# Replacements in a minibinder against a UspA domain protein

The target is a UspA domain-containing protein from Selenomonadaceae.

Target sequence: MDMTSLIAEIGSRPAHEISCRRILVPVDGSHASMHAAGWAIELARVAEAELTVLMVVDYDAHVSALEQVSTSGYMPAELKISAYRLLAELMHEIPRSIRAHPRVEEGNPGEMIVAVAAEEESNLIVMGMRGFGTFERLAFGSVSSYVSKHAQCAVLLSK

Starting minibinder: GVYFREEGGYIYVFINYDDSEDPIENPDIVIKMPNPYGDDDDDDEADLLFYEIIALVLRIIERLQ

Co-folded model of the target and the binder:
């Protein structure tokens, strides 16, 4: 049986015979990450898999913003609140038939994504291939590149 | 179209939604299975899961057409 025929046979199996049970989708609000979230939702629907929607708050990436609010002392808390708010909006868009769980972590995005995937025993990480602009493309490329290199599970990158 | 590559101890799949472009040059989807040493290891079931994920992706693409 060639590879194409094997893939077609596997693809015709009912959801309860599918081994992909846990999907992790990191999001950061960029168009690329939200497009990847759409793929993760559809994959979770077809496979009847659990979906974790992860945001990683990286305080080091916001050093200049922290300097602007140093007298208030609330900038790290506001970043986390903004993450929870965005995540709540996305969770509202996910069909109730999908077992989806929000998660917020703090730290380096690539490292945290790999760590969460290992902790949750994710079968698949779904990420965007690129973001907006040169900085978005470079930054997201670095994170997706790191995750692809270090993850112990399959990684799907979508455009 | 769908293209497979094994390189540097990793298995890669490049997918386009249609056949108008070379998937390797401008893929719509890339799937990568990690294999840190390029040798056989204890996660042979990960390879089967990888093909399962490809099949699910193709099923979704087919339904969207």
């Amino acid at each position: 049986m060639d590879m194409t025929s094997l893939i077609a046979e596997i693809g015709s199996r009912p959801a309860h015979e599918i081994s992909c049970r846990r999907i992790l989708v990191p999001v950061d609000g960029s168009h690329a990450s939200m497009h990847a979230a759409g793929w993760a939702i559809e994959l979770a629907r077809v496979a009847e898999a659990e979906l974790t929607v992860l945001m990683v708050v990286d305080y080091d990436a916001h050093v200049s913003a922290l300097e602007q609010v140093s007298t208030s002392g609330y900038m790290p808390a506001e970043l986390k609140i903004s993450a929870y708010r965005l995540l709540a909006e996305l969770m509202h868009e996910i069909p109730r038939s999908i077992r989806a769980h929000p998660r917020v972590e703090e730290g380096n995005p690539g490292e945290m994504i790999v760590a969460v995937a290992a902790e949750e025993e994710s079968n698949l990480i779904v990420m965007g291939m690129r973001g907006f602009g040169t900085f978005e493309r470079l930054a997201f490329g670095s994170v997706s590149s790191y995750v692809s290199k270090h993850a112990q599970c399959a990684v799907l990158l979508s455009k | 179209g769908v293209y497979f590559r094994e390189e540097g101890g990793y298995i890669y799949v490049f997918i386009n939604y249609d056949d108008s472009e070379d998937p390797i040059e401008n893929p719509d989807i890339v799937i990568k299975m990690p294999n840190p040493y390029g040798d056989d290891d204890d996660d042979d079931e990960a390879d089967l899961l990888f093909y399962e994920i490809i099949a699910l992706v193709l099923r979704i693409i087919e339904r969207l057409q």

The site includes the target's N-terminal helix (M3 to G11), its helix bearing W39 and V46, its loop around S19 and its C-terminal strand (A154 to S158). The binder's third strand pairs with that strand, and the binder's helix lies against the target helices. All structures and binding effects here are inferred by computation, not observed.

Each design alters the template, the best binder so far. Residues belong to the binder unless marked as the target's.

## V57E and I60L

Q: Does V57E with I60L improve predicted binding, or is it a liability?

A: It's a predicted liability, so the template stays. In the helix, V57 rests on target W39, whereas E57 only grazes target W39, L43 and L156. L60 keeps the partners of I60. A charge in hydrophobic surroundings is the likelier cause, though neither replacement is tested alone.

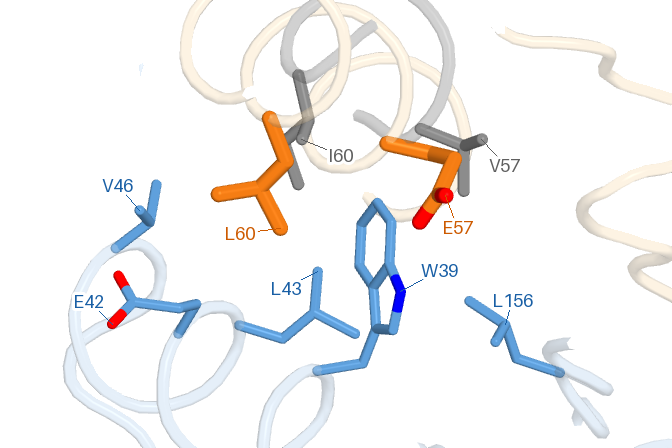
I60L and V57E by target W39, L43 and L156, with old side chains gray, new ones orange and target residues blue. Dashes in these pictures mark polar contacts in a single prediction; the text goes by what most predictions agree on, which may be fewer bonds.

## D28G, F50L, A55T and I60W

Q: Are D28G, F50L, A55T and I60W together expected to be affinity-enhancing or affinity-reducing?

A: Expected to be reducing, and they are dropped. W60 keeps target W39 and E42 but loses target L43 and V46, perhaps because its ring fits poorly. T55 keeps target I10 but loses target I7. G28 preserves the strand's backbone bond, and position 50 still has no steady partner.

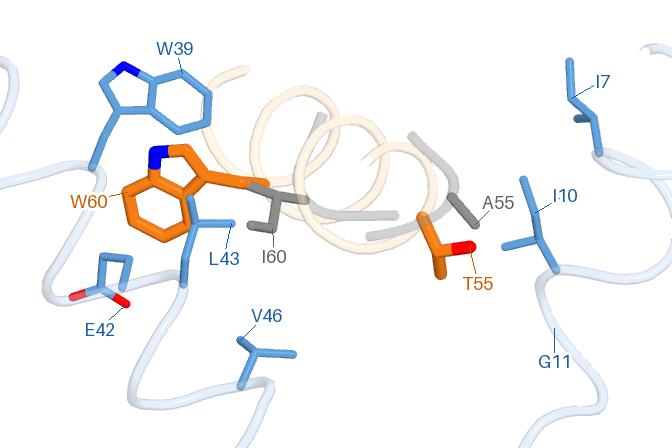
I60W and A55T by target I7, I10, W39 and V46.

## L49N and V57M

Q: How do L49N and V57M alter the modelled interaction with the target?

A: The modelled interaction is diminished, and neither is kept. In the helix, N49 trades packing against target S19, C20 and N123 for a hydrogen bond to the target N123 backbone. M57 reaches beyond target W39 to target L43 and L156, but broader contact does not rescue the pair.

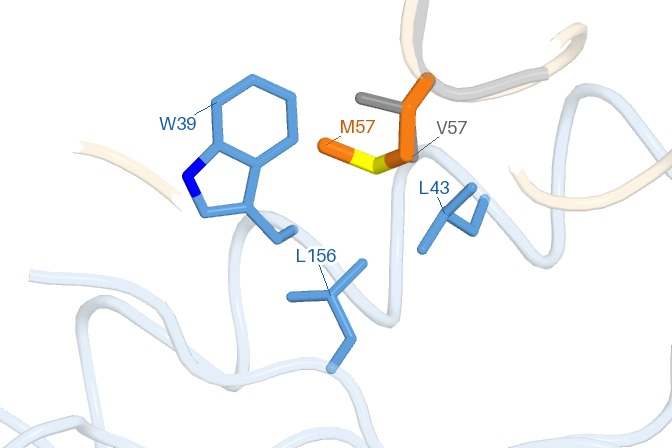
V57M by target W39, L43 and L156.

## I24V, V30I, K32E and D44E

Q: Suppose I24V, V30I, K32E and D44E were present. Would this be a poorer binder?

A: No, it is predicted to be about as good, and the template stands. On the pairing strand, I30 adds target F140, while E32 hydrogen-bonds to target S148 and leans on target V155. Backbone pairing persists, which may matter more than these additions. Positions 24 and 44 make no lasting contact.

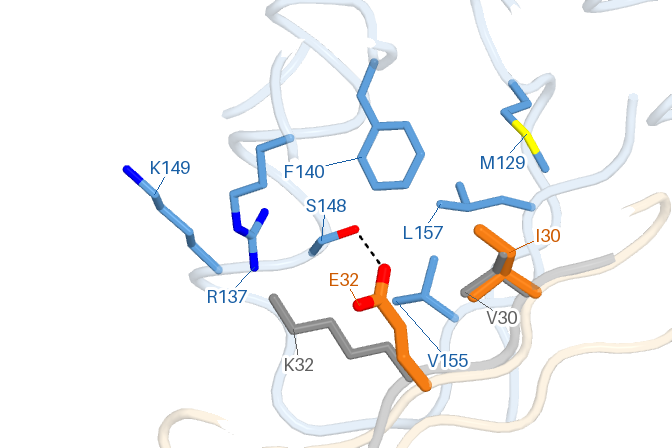
K32E and V30I by target M129, F140, S148 and V155.

## K32V and F50I

Q: Does K32V with F50I improve predicted binding, or is it a liability?

A: It improves predicted binding, and both enter the template. V32 keeps the backbone bond to target V155 but gives up packing against target S148. Neither residue at helix position 50 steadily touches the target. Elsewhere, Y10 gains packing with target K149, and L56 with target A47. Valine's preference for strands may help, but the contacts offer no clear explanation.

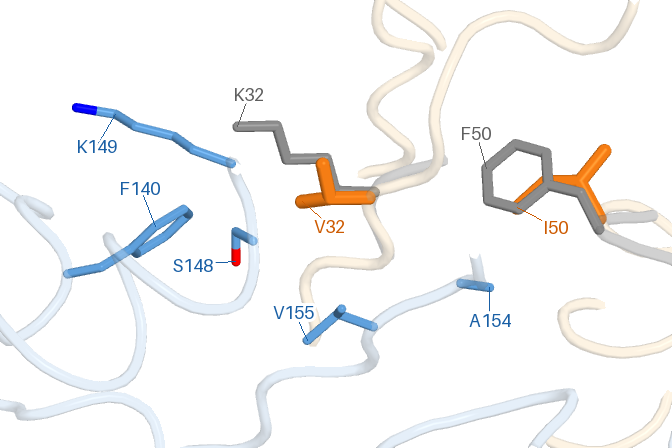
K32V and F50I, with target S148, K149 and V155.

## F14Y and I29V

Q: Are F14Y and I29V expected to be affinity-enhancing or affinity-reducing?

A: Expected to be neither, so the template is unchanged. On the pairing strand, the smaller V29 still meets target W39 and L156, suggesting that valine supplies enough hydrophobic surface. Position 14, on the second strand, has no steady contact either way.

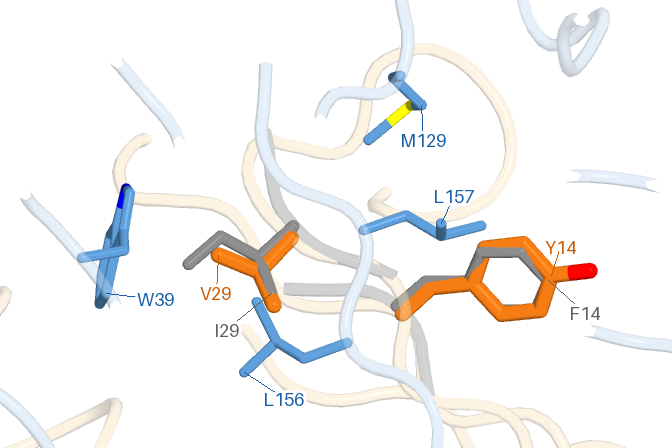
I29V and F14Y, with target W39 and L156.

## I24E, V30I, V32L and Q65R

Q: How do I24E, V30I, V32L and Q65R alter the computed interaction?

A: They leave it essentially unaltered and are not adopted. The larger strand residues reach further, I30 to target F140 and L32 to target S148 and V155, while Y10 loses packing with target K149. Loop positions 24 and 65 remain without stable partners.

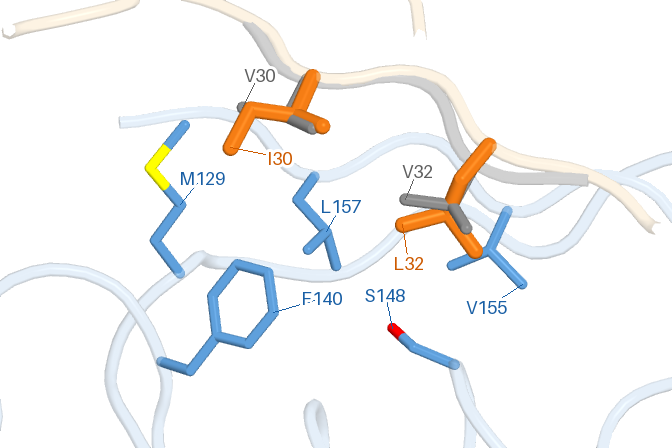
V30I and V32L by target F140, S148 and V155.

## E25W, I29Y, E52Y and R59H

Q: Suppose E25W, I29Y, E52Y and R59H were present. Would this be a poorer binder?

A: Yes, it is predicted to be far poorer, and is discarded. From the helix, E52 hydrogen-bonds to the backbone of target S19 and C20, a role well suited to a carboxylate. Y52 sits against that loop without those bonds. Y29 exchanges target L156 for target S158, H59 only brushes target V46, and W25 finds no partner. The lost bonds plausibly contribute, but their share is unknown.

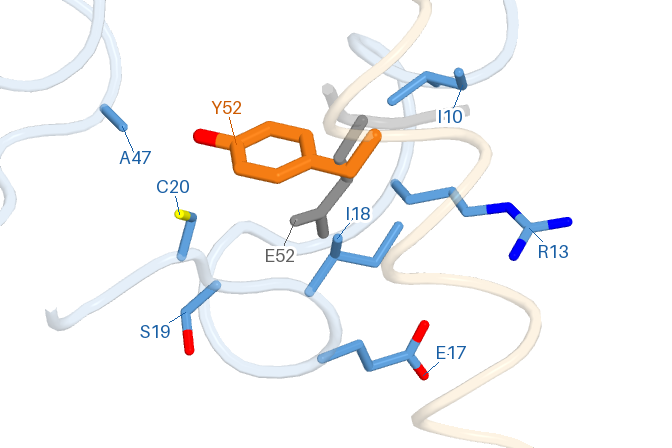
E52Y by target I10, I18, S19 and C20.

## E25P, P27R, Y51F and L58E

Q: Do E25P, P27R, Y51F and L58E improve predicted binding, or are they a liability?

A: They're a predicted liability and are left out. F51 keeps target M3 and L6 but loses target I7 and I10. N26 loses its hydrogen bond to target K159, possibly because moving a proline reshapes its loop. E58, like the leucine before it, skims target I7, but now brings a charge near it.

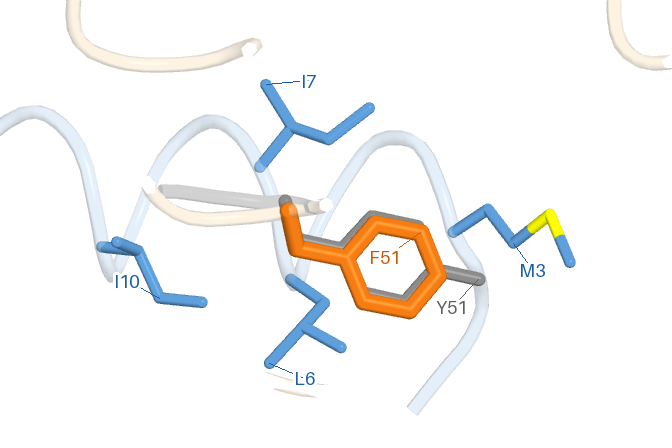
Y51F by target M3, L6, I7 and I10.

## Y10E, Y51F, I54V and L58F

Q: Are Y10E, Y51F, I54V and L58F expected to be affinity-enhancing or affinity-reducing?

A: Expected to be neither, and the template stays. On the second strand, E10 loses tyrosine's hydrogen bond and packing with target K149. In the helix, F51 holds target M3, L6 and I10, V54 still meets target I7, and F58 skims it. Tyrosine thus seems dispensable at both 10 and 51.

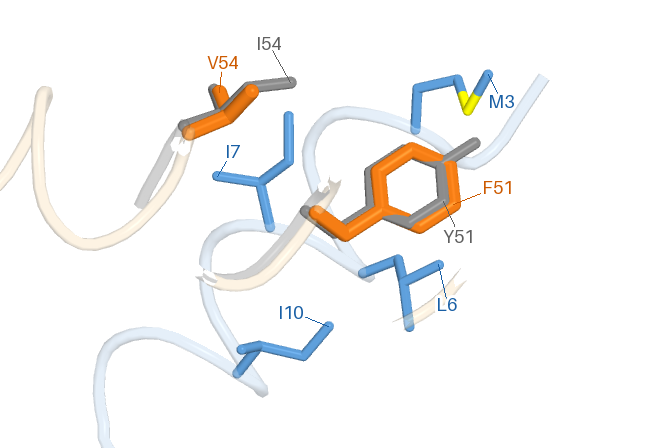
Y51F and I54V by target M3, L6, I7 and I10.

## Y10H, I29V, L49K and L58Q

Q: How do Y10H, I29V, L49K and L58Q alter the modelled interaction?

A: They leave it about the same, and none is retained. H10 lies against target K149 and bonds to the target S148 backbone, while V29 keeps target W39 and L156. K49 loses target C20, and Q58 has no steady contact. These helix positions appear peripheral enough to accept long polar side chains.

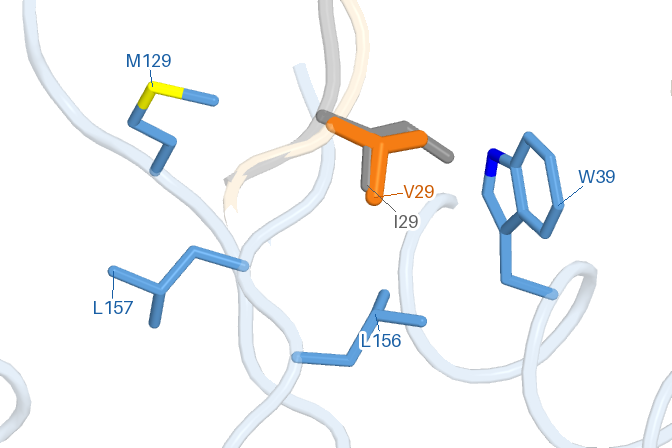
I29V by target W39 and L156.

## Y17V, M33V, E52M and A55I

Q: Suppose Y17V, M33V, E52M and A55I were present. Would this be a poorer binder?

A: Yes, a poorer one is predicted, so the template holds. M52 cannot reproduce glutamate's hydrogen bonds and retains only target I18. Loop residue V17 loses target W39, while V33 and I55 keep target A154 and I10, respectively. Losing the carboxylate is again a plausible cause.

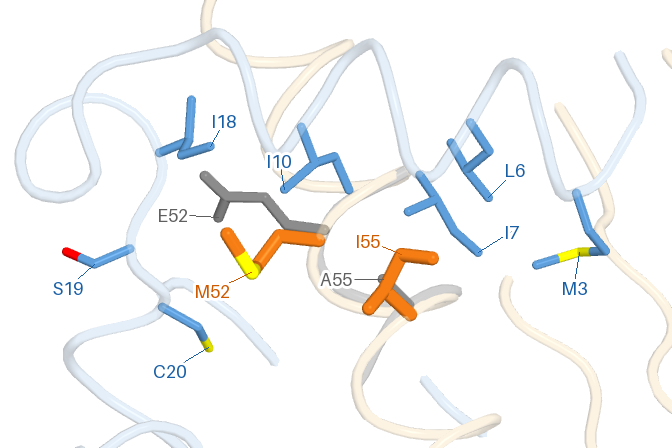
E52M and A55I by target I10, I18, S19 and C20.

## F14Y, V30I, Y51A and L64R

Q: Do F14Y, V30I, Y51A and L64R improve predicted binding, or are they a liability?

A: They improve predicted binding, and all join the template. At the helix end, R64 lies against target W39, where leucine had no steady contact; arginine often pairs well with aromatic rings. A51 keeps target L6 and I7, and its small size may let D47 and I50 make their new contacts with target M3. I30 keeps valine's partners, and Y14 has none. No single replacement can be credited.

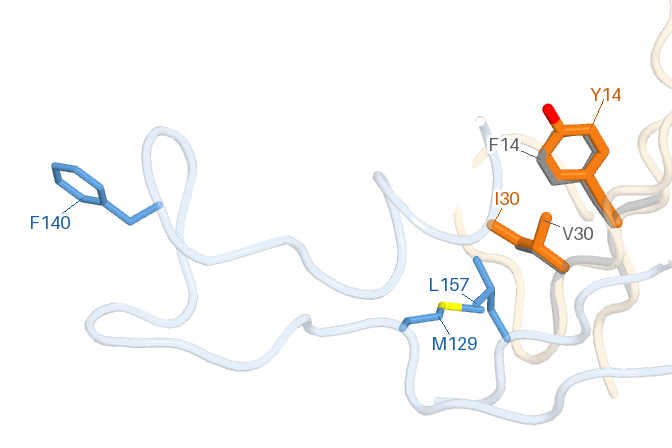
V30I and F14Y, with target M129, F140 and L157.

## Y17E and P34E

Q: Are Y17E and P34E expected to be affinity-enhancing or affinity-reducing?

A: Expected to be neither, and they are not carried forward. The binder's E17 loses target W39, and E34, on the pairing strand, loses target Q152 and C153. These contacts apparently contribute little.

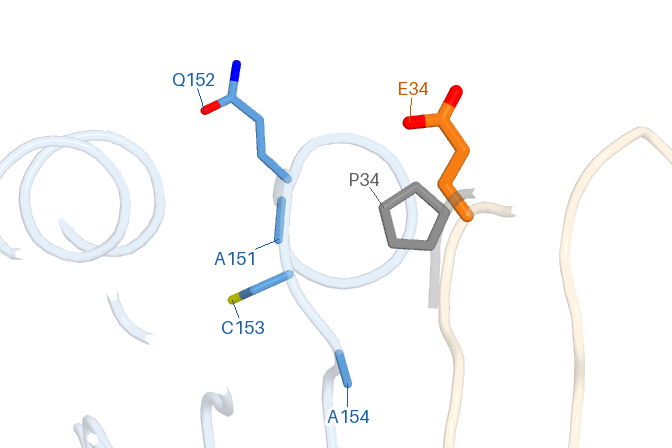
P34E by target Q152 and C153.

## P27Q, D28W, I30W and A51M

Q: How do P27Q, D28W, I30W and A51M alter the computed interaction?

A: The computed interaction is diminished, and the template remains. The strand keeps its backbone bonds, and W28 and W30 add packing with target K159 and L157, but N26 loses its bond to target K159. M51 takes over target M3 from D47 and I50. The added bulk may displace more useful contacts.

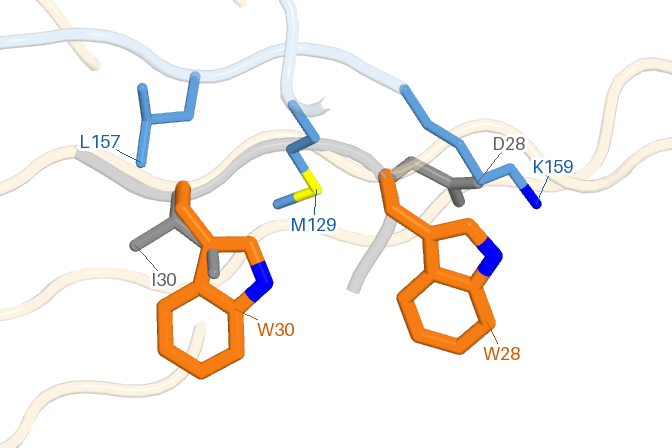
I30W and D28W by target M129, L157 and K159.

## V32S and R63K

Q: Suppose V32S and R63K were present. Would this be a poorer binder?

A: No, it is predicted to be about as good, and neither is adopted. S32 loses the packing that V32 has with target S148 in this template, but keeps the backbone bond to target V155. In the helix, K63 still puts a positive charge near target R45, so any repulsion probably persists.

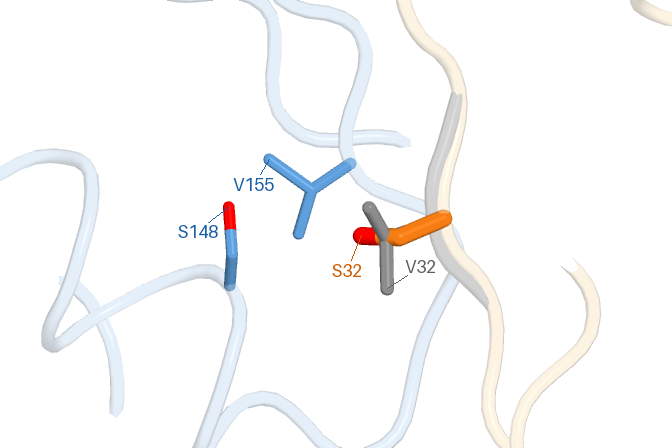
V32S by target S148 and V155.

## P27Q, I29V, M33I and E52S

Q: Do P27Q, I29V, M33I and E52S improve predicted binding, or are they a liability?

A: They're a predicted liability and are set aside. S52 loses the hydrogen bonds to target S19 and C20, probably because serine is too short. I33 scarcely reaches target A154, while V29 keeps its partners. Q27 gains a backbone hydrogen bond to target K159 as N26 loses its own bond there.

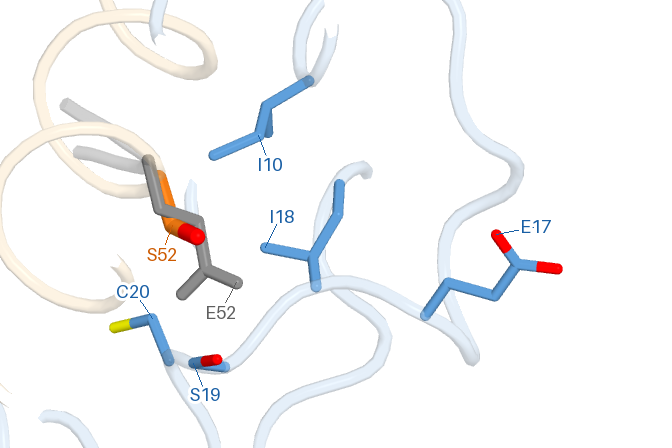
E52S by target I10, I18, S19 and C20.

## The resulting binder and what the target wants

The best design carries F14Y, V30I, K32V, F50I, Y51A and L64R. It is predicted to bind far better than the start, with a confidently modelled interface.

Final sequence: GVYFREEGGYIYVYINYDDSEDPIENPDIIIVMPNPYGDDDDDDEADLLIAEIIALVLRIIERRQ

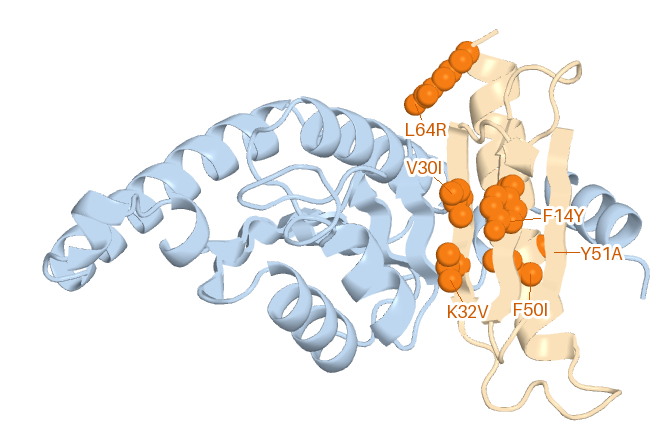
The final complex, with the target pale blue, the binder pale orange and side chains that differ from the start as orange spheres.

The predictions favor a strand whose positions 28, 30 and 32 pair through the backbone with target K159, L157 and V155. Medium-sized hydrophobic residues suit 29 to 31, facing target W39, M129 and L156, while 32 accepts varied side chains.

On the helix, they favor glutamate at 52, bonded to the backbone of target S19 and C20. Every design replacing it fares worse, although always alongside other replacements. Aliphatic residues at 56, 57, 60 and 61 cover the target helix bearing W39, and those at 50, 54 and 55 meet the target's N-terminal helix. Alanine at 51 and arginine at 64 are favored as part of a group.

The predictions argue against losing the carboxylate at 52 and, more tentatively, against a charge at 57, tryptophan at 60, large aromatics at 28 to 30, and loop changes that break the bond from N26 to target K159.